# Mutating a nanobody against a bacterial iron-only hydrogenase system regulator

The target, an iron-only hydrogenase system regulator: MEQDEMDSRVAVASIIVEEPDSVAELNDILHEYRDHIIGRMGLPYRERDIFIISVAMDGPQSVISAMTGKIGQLAGVSAKTAYSNV

The starting nanobody: ELQLVESGGGLVQAGGSLTVSCAASGRLDDIWFLGWSRQAPGKERELVAGIFADGRTHYADTVKGRFTISRDNAKNTLYLQMNSLKPEDTAMYYCAAIKANPNYDIELYWGQGTQVTVSG

The predicted pose of the binder on its target:
């Protein structure tokens, strides 16, 4: 059944990058899901050598979970998602 | 846009030394990481060495003790000093930068590469 695909959610994925070698793959994943990304913002944090990324999304929860799952498998990259109630 | 131009590659005998340079120009603000990756024929690109904005360095295990990364902020130039070179160091060496753009997005920039060939 295509129920999850038809039930769009709004979410914010919070991503922490600690490993520079993973950035190319991270950007490839974000490009793959670009049709569901409504905005993104990134901040280099010099004091702790991390890059902080926030990604606003609109799409099926299964799609959002697939993207964050792929990102979370990258070395030195972590991701958590907050979903809207609407 | 940020531009990266590598130079200094060439042919060198095993056991020799070589320095490659990367001149950075254009939008130099908010650089998080500057580094060198290499790609040998038929292999994937490999991060070799890098330097974070706070000056902390990173080296691949395969080059530790032989390669030294440094930068000259006045010249906006990144250097990789390669000593005790081996034939397996033969590759195209690419300069890379990771920065935020003015819209606070993460961007990865590459140069065109400089060839290092180690014979013998």
């Amino acid at each position: 059944m295509e129920q999850d695909e038809m039930d769009s959610r709004v979410a914010v994925a919070s991503i922490i990058v600690e490993e520079p070698d993973s950035v190319a793959e991270l950007n490839d994943i974000l490009h793959e899901y670009r049709d569901h990304i409504i905005g993104r913002m990134g901040l280099p944090y010099r004091e702790r050598d991390i890059f902080i990324i926030s990604v606003a999304m609109d799409g099926p929860q299964s799609v959002i979970s697939a993207m964050t799952g792929k990102i979370g498998q990258l070395a030195g990259v972590s991701a958590k998602t907050a979903y809207s109630n609407v | 846009e940020l531009q990266l131009v590598e130079s200094g590659g060439g042919l060198v005998q095993a056991g020799g030394s070589l320095t490659v340079s990367c001149a950075a120009s254009g939008r130099l603000d908010d650089i998080w990481f500057l580094g060198w990756s290499r790609q040998a024929p038929g292999k994937e690109r490999e991060l070799v060495a890098g330097i974070f904005a706070d000056g902390r360095t990173h080296y691949a295990d395969t080059v530790k003790g032989r390669f030294t990364i440094s930068r000259d902020n006045a010249k906006n130039t990144l250097y990789l000093q390669m000593n005790s070179l081996k034939p397996e160091d033969t590759a195209m060496y690419y300069c890379a930068a990771i920065k935020a753009n003015p819209n606070y997005d993460i961007e990865l920039y590459w140069g065109q590469g400089t060839q290092v060939t180690v014979s013998g």

The target site combines a helical patch around Pro20, Val23 and Ala24 with strands carrying Pro44, Ile50 and Phe51, alongside charged Arg40, Arg46 and Asp49. All three nanobody CDR loops reach it. Numbering is sequential along each chain.

Structures and binding changes alike are computed predictions, not measurements. Each variant is made from, and compared with, the best design so far, called the incumbent.

## Leucine in place of Phe52

In CDR2, Phe52 lies against target Pro20 and Asp49. Can leucine do the same job?

The variant ranks worse and cannot be placed reliably on the target. A flat ring may suit this surface better than a branched chain.

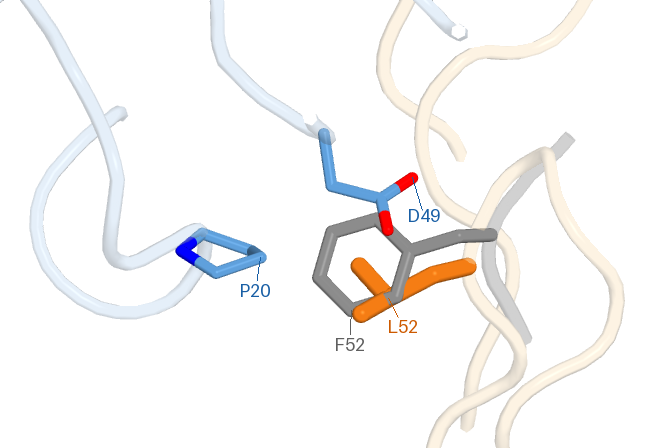
Leucine in place of Phe52 near target Pro20 and Asp49, with the old side chain gray, the new one orange and target residues blue. Dashes in these pictures mark polar contacts in a single prediction; the text counts only contacts that most of the models share.

## Threonine in place of Ala100

Ala100 in CDR3 touches target Pro44. What does threonine, with its hydroxyl, offer here?

Predicted affinity holds about level. Threonine keeps the contact and hydrogen-bonds to the backbone of target Gly42, perhaps only repaying the cost of taking its hydroxyl out of water. Alanine stays.

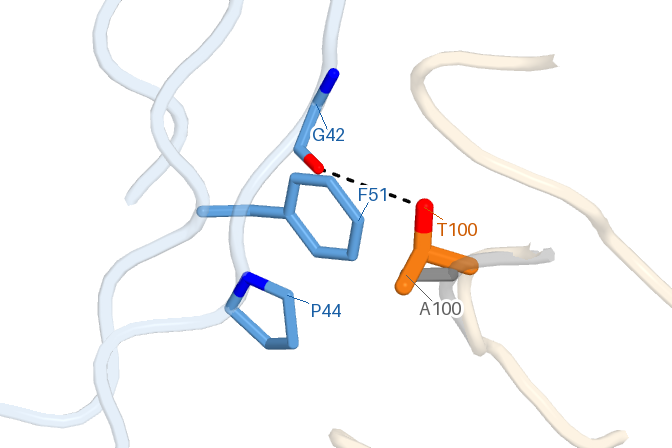
Threonine in place of Ala100, with target Gly42, Pro44 and Phe51.

## Methionine in place of Trp32

Trp32 in CDR1 sits among target Val17, Pro20, Pro44, Asp49, Ile50 and Phe51, and hydrogen-bonds to the Ile50 backbone. Will flexible methionine serve?

It underperforms badly in silico, leaving the binding geometry uncertain. Methionine probably fills this broad site poorly, and its side chain cannot donate a hydrogen bond.

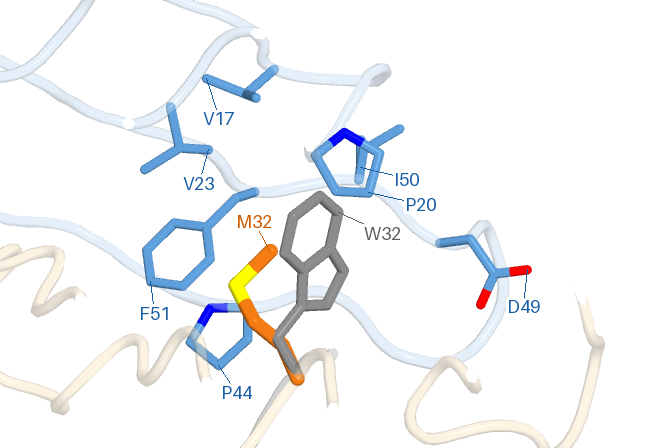
Methionine in place of Trp32, overlaid on the earlier pose, with target Val17, Pro20, Pro44, Ile50 and Phe51.

## Isoleucine in place of Leu108

Leu108 in CDR3 meets target Ala24. Does it matter if isoleucine moves the side chain's branch point?

Predicted affinity rises, making this the incumbent. Ile108 reaches target Val23 as well as Ala24, and binder Ile106 gains a backbone hydrogen bond to target Asn27, although binder Ala100 leaves target Pro44. The loop seems to settle more snugly against the helix.

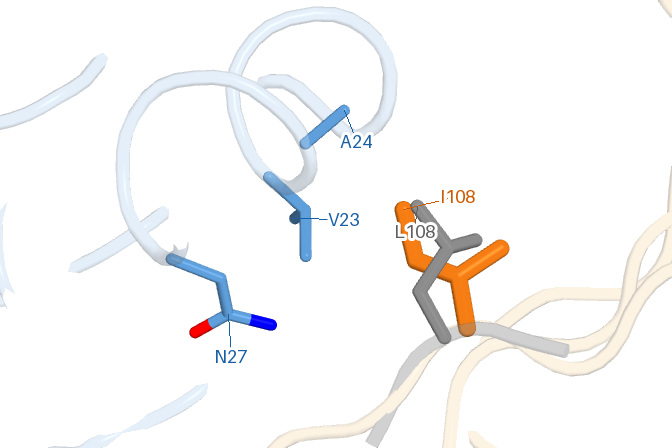
Isoleucine in place of Leu108, with target Val23, Ala24 and Asn27.

## Methionine in place of Trp32, alongside Ile108

Binder Trp32 keeps its earlier partners and now also touches target Glu18. How does methionine fare in this setting?

Again it ranks far worse, with no dependable model of the complex. The added helix contacts apparently cannot compensate.

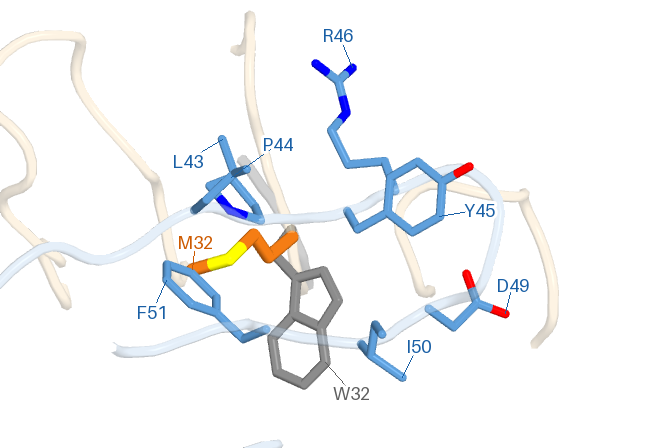
Methionine in place of Trp32, overlaid on the earlier pose, with target Pro44, Asp49, Ile50 and Phe51.

## Leucine in place of Phe33

Phe33 in CDR1 rests on target Pro20. Is leucine an equivalent partner?

The variant underperforms in silico. Leucine still meets Pro20, but binder Ile98 loses target Phe51, suggesting that the ring helps position neighbouring side chains.

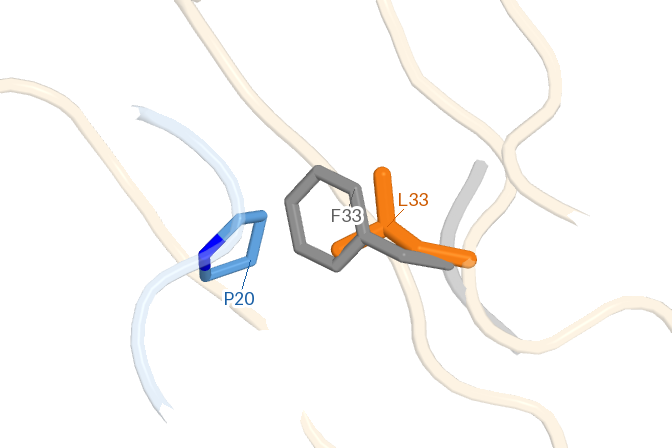
Leucine in place of Phe33, with target Pro20.

## Phenylalanine in place of Trp32

Binder Trp32 spans the site from target Pro20 to Pro44 and bonds to the Ile50 backbone. What if phenylalanine, also aromatic, takes over?

Predicted affinity falls steeply, and the nanobody's placement is unresolved. This incumbent seems to depend on tryptophan's larger ring, its hydrogen bond, or both.

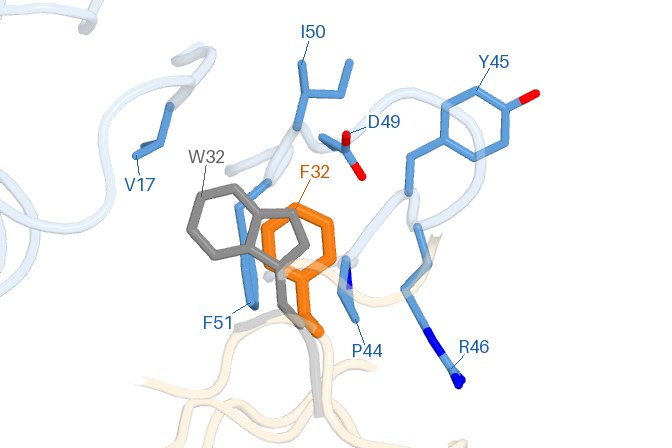
Phenylalanine in place of Trp32, overlaid on the earlier pose, with target Val17, Pro44, Asp49, Ile50 and Phe51.

## Tryptophan in place of Tyr104, tyrosine in place of Ile106

In CDR3, Tyr104 touches target Met41 and pairs backbone to backbone with Gly42. Ile106 contacts target Val23, Phe51 and Ile53 while its backbone bonds to Asn27. What follows from enlarging them to tryptophan and tyrosine, respectively?

The pair ranks far worse and yields no trustworthy pose. Crowding around position 106 is plausible, but neither mutation is tested alone.

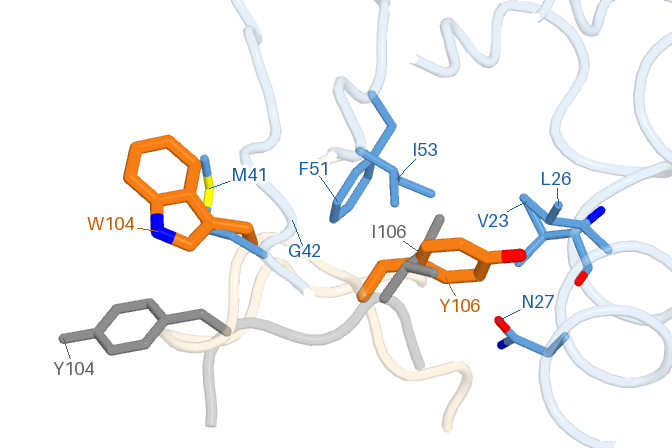
Tryptophan in place of Tyr104 and tyrosine in place of Ile106, overlaid on the earlier pose, with target Val23, Asn27, Met41, Gly42, Phe51 and Ile53.

## Proline in place of Phe52

Binder Phe52 still contacts target Pro20 and Asp49. Would proline's compact, rigid ring suit them?

This variant ranks worse. Proline retains Asp49 but loses Pro20, so its shorter reach is a likely cause.

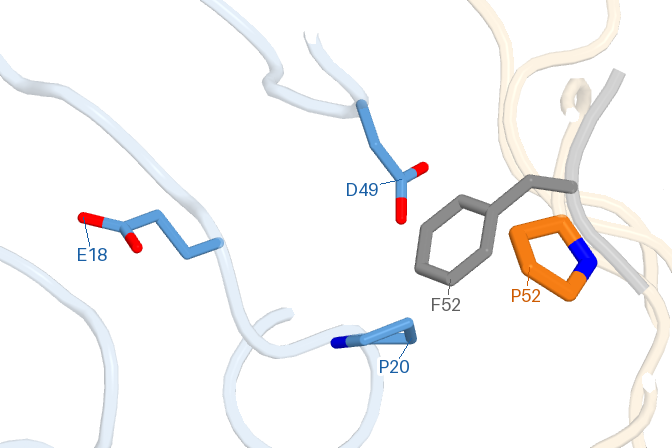
Proline in place of Phe52, with target Glu18, Pro20 and Asp49.

## Glutamate in place of Asp105

Asp105 in CDR3 forms a salt bridge with target Arg40. What happens when glutamate carries the same charge one carbon farther out?

It outperforms the incumbent by a wide margin in silico and replaces it. Glu105 lies against Arg40, though without a salt bridge in this model. Extra reach may help, but the contacts do not explain so large a gain.

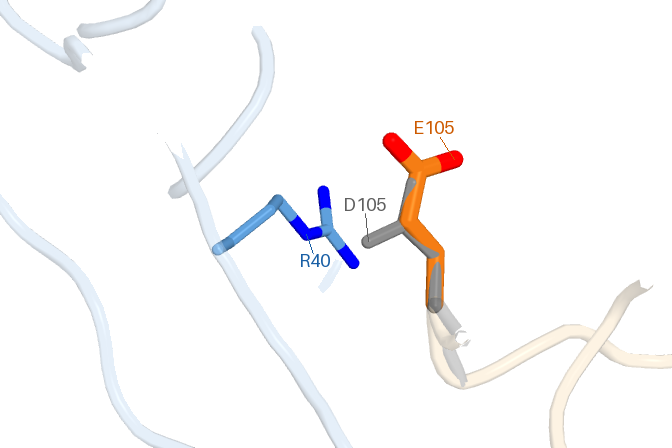
Glutamate in place of Asp105, with target Arg40.

## Tyrosine in place of Asp30, lysine in place of Asp54

Asp30 in CDR1 makes a salt bridge with target Arg46, while Asp54 in CDR2 sits near the like-charged target Asp49. How do tyrosine at 30 and lysine at 54 shift the balance?

Predicted affinity rises, and both mutations join the incumbent. Tyr30 trades the bridge for contact with target Leu43 and Pro44. Lys54 lies along target Arg46 and forms a salt bridge with Glu47.

Elsewhere, binder Trp32 adds a hydrogen bond to the target Asp49 backbone and Tyr104 reaches target Leu43, while Ile98 loses target Phe51. Added nonpolar contact and better charge matching could both contribute; their shares cannot be separated.

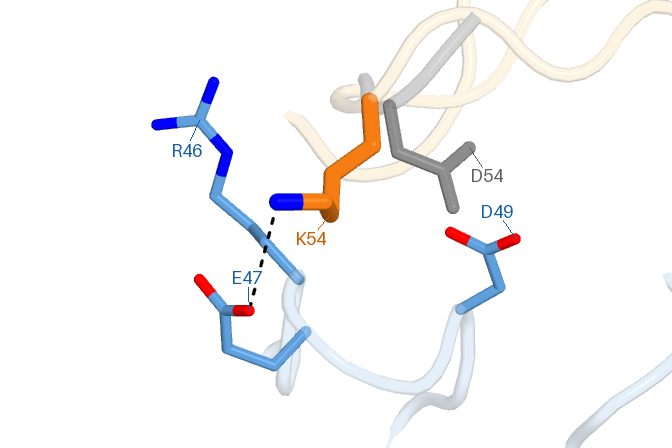
Lysine in place of Asp54, with target Arg46, Glu47 and Asp49.

## Tyrosine in place of Trp32, leucine in place of Ile98

Binder Trp32 now bonds to the backbones of target Asp49 and Ile50, and Ile98 in CDR3 touches target Pro20 and Val23. Can their relatives tyrosine and leucine stand in?

Together they rank far worse. Leu98 keeps the same partners, but Tyr32 loses the hydrogen bonds and target Val17, Glu18 and Pro44. Binder Ile106 also loses target Ile53, while framework Leu47 gains target Pro20 and binder Ala100 gains target Phe51. The interface appears to shift, and either mutation could be responsible.

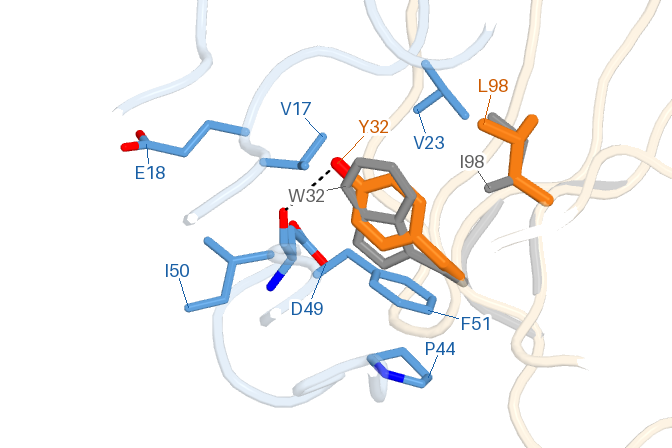
Tyrosine in place of Trp32 and leucine in place of Ile98, with target Val17, Val23, Pro44, Asp49, Ile50 and Phe51.

## Phenylalanine in place of Trp32, alongside Tyr30, Lys54 and Glu105

Binder Trp32 remains between target Pro20 and Pro44, bonded to the target backbone. How does phenylalanine fare in the present incumbent?

This time the ranking is about unchanged, and tryptophan stays. Phe32 keeps target Val17, Asp49, Ile50 and Phe51, without the hydrogen bonds. Binder Leu47 and His58 gain target Pro20, and binder Arg56 forms a salt bridge with target Glu19. These contacts, with the mutations adopted since the earlier attempt, may cushion the loss.

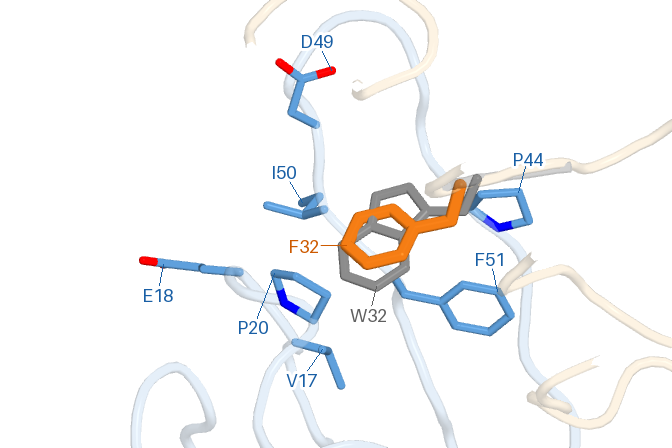
Phenylalanine in place of Trp32, with target Val17, Pro20, Pro44, Asp49, Ile50 and Phe51.

## Tyrosine in place of Phe52, lysine in place of Ala53

In CDR2, Phe52 meets target Pro20 and Asp49, and Ala53 touches target Arg46. What do tyrosine at 52 and lysine at 53 bring?

Predicted affinity falls. Tyr52 keeps the ring's contacts and hydrogen-bonds to the target Glu18 backbone, but Lys53 puts a positive charge beside Arg46. Repulsion may outweigh the new bond, though neither effect is isolated.

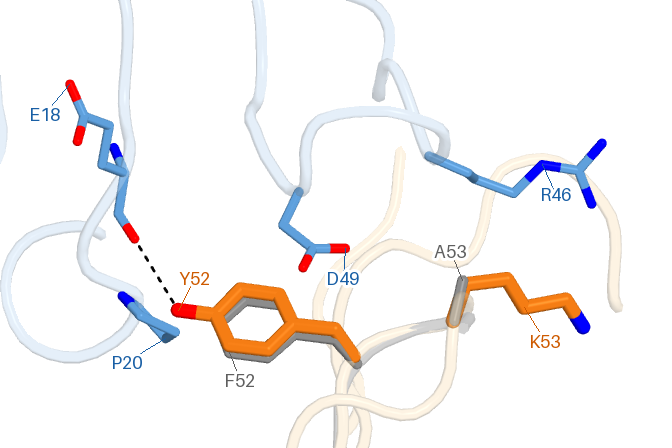
Tyrosine in place of Phe52 and lysine in place of Ala53, with target Glu18, Pro20, Arg46 and Asp49.

## Leucine in place of Tyr30

Binder Tyr30 covers target Leu43 and Pro44. Can leucine fill that role?

The two designs rank about even, so tyrosine is retained. Leu30 touches the same residues, suggesting that nonpolar bulk matters more here than aromaticity.

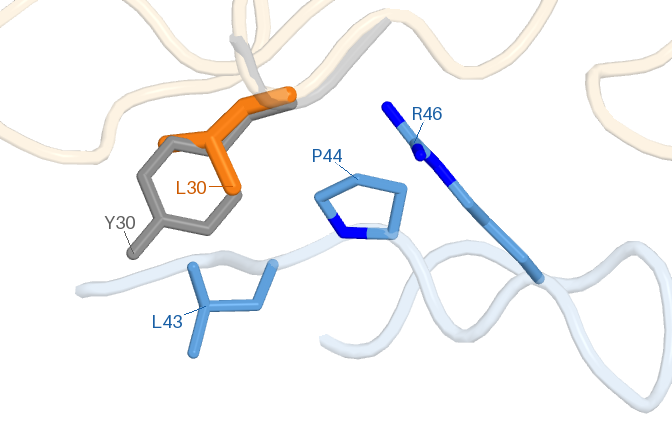
Leucine in place of Tyr30, with target Leu43, Pro44 and Arg46.

## Valine in place of Ala100, aspartate in place of Glu105

Binder Ala100 only grazes target Gly42, Leu43, Pro44 and Phe51, while Glu105 has a salt bridge with target Arg40 in this incumbent. What comes of a larger valine and a shorter aspartate?

The variant underperforms heavily in silico. Val100 meets Pro44, Asp105 keeps the bridge, and binder Leu47 and Ile98 gain target Pro20 and Phe51, respectively. However, binder Tyr30 and Tyr104 lose target Leu43, and Trp32 loses its bond to target Asp49. Glutamate's earlier advantage points to the shorter acid, although valine may contribute.

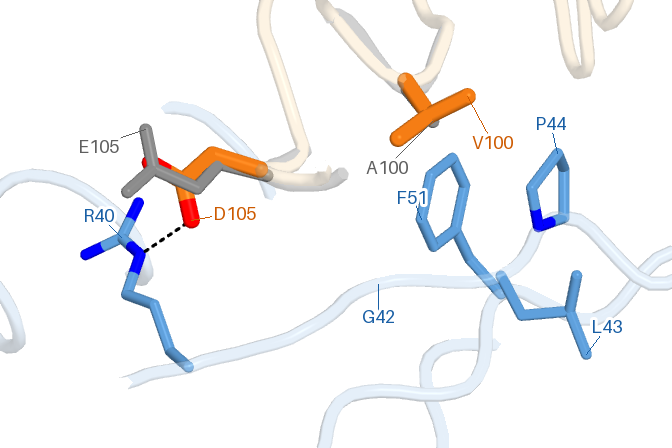
Valine in place of Ala100 and aspartate in place of Glu105, with target Arg40, Gly42, Leu43, Pro44 and Phe51.

## What the target asks of a binder

The best design carries Tyr30, Lys54, Glu105 and Ile108 and ranks far better than the start: ELQLVESGGGLVQAGGSLTVSCAASGRLDYIWFLGWSRQAPGKERELVAGIFAKGRTHYADTVKGRFTISRDNAKNTLYLQMNSLKPEDTAMYYCAAIKANPNYEIEIYWGQGTQVTVSG

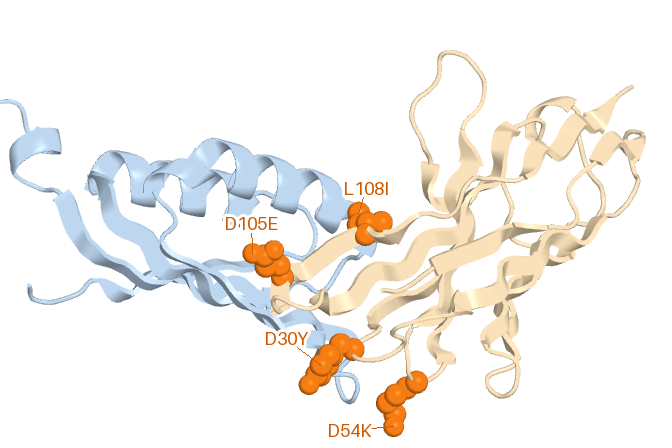
The final complex, with the target pale blue, the binder pale orange and side chains that differ from the start as orange spheres.

In this confidently modelled interface, the predictions favor an aromatic centre. Binder Trp32 provides broad contact and hydrogen bonds to the target backbone, while Phe33 and Phe52 meet target Pro20. Around them, isoleucines at 98, 106 and 108 gather on target Val23, Tyr104 pairs with the target Gly42 backbone, and either tyrosine or leucine at 30 covers target Leu43 and Pro44.

Among charges, they favor glutamate over aspartate at 105, facing target Arg40. The best design also sets Lys54 and Arg56 opposite target Glu47 and Asp49.

The predictions disfavor methionine at 32, leucine at 33, and leucine or proline at 52, and they tolerate phenylalanine at 32 only in the improved setting. Paired mutations argue, less directly, against extra bulk at 104 and 106 and against a positive charge at binder position 53, beside target Arg46.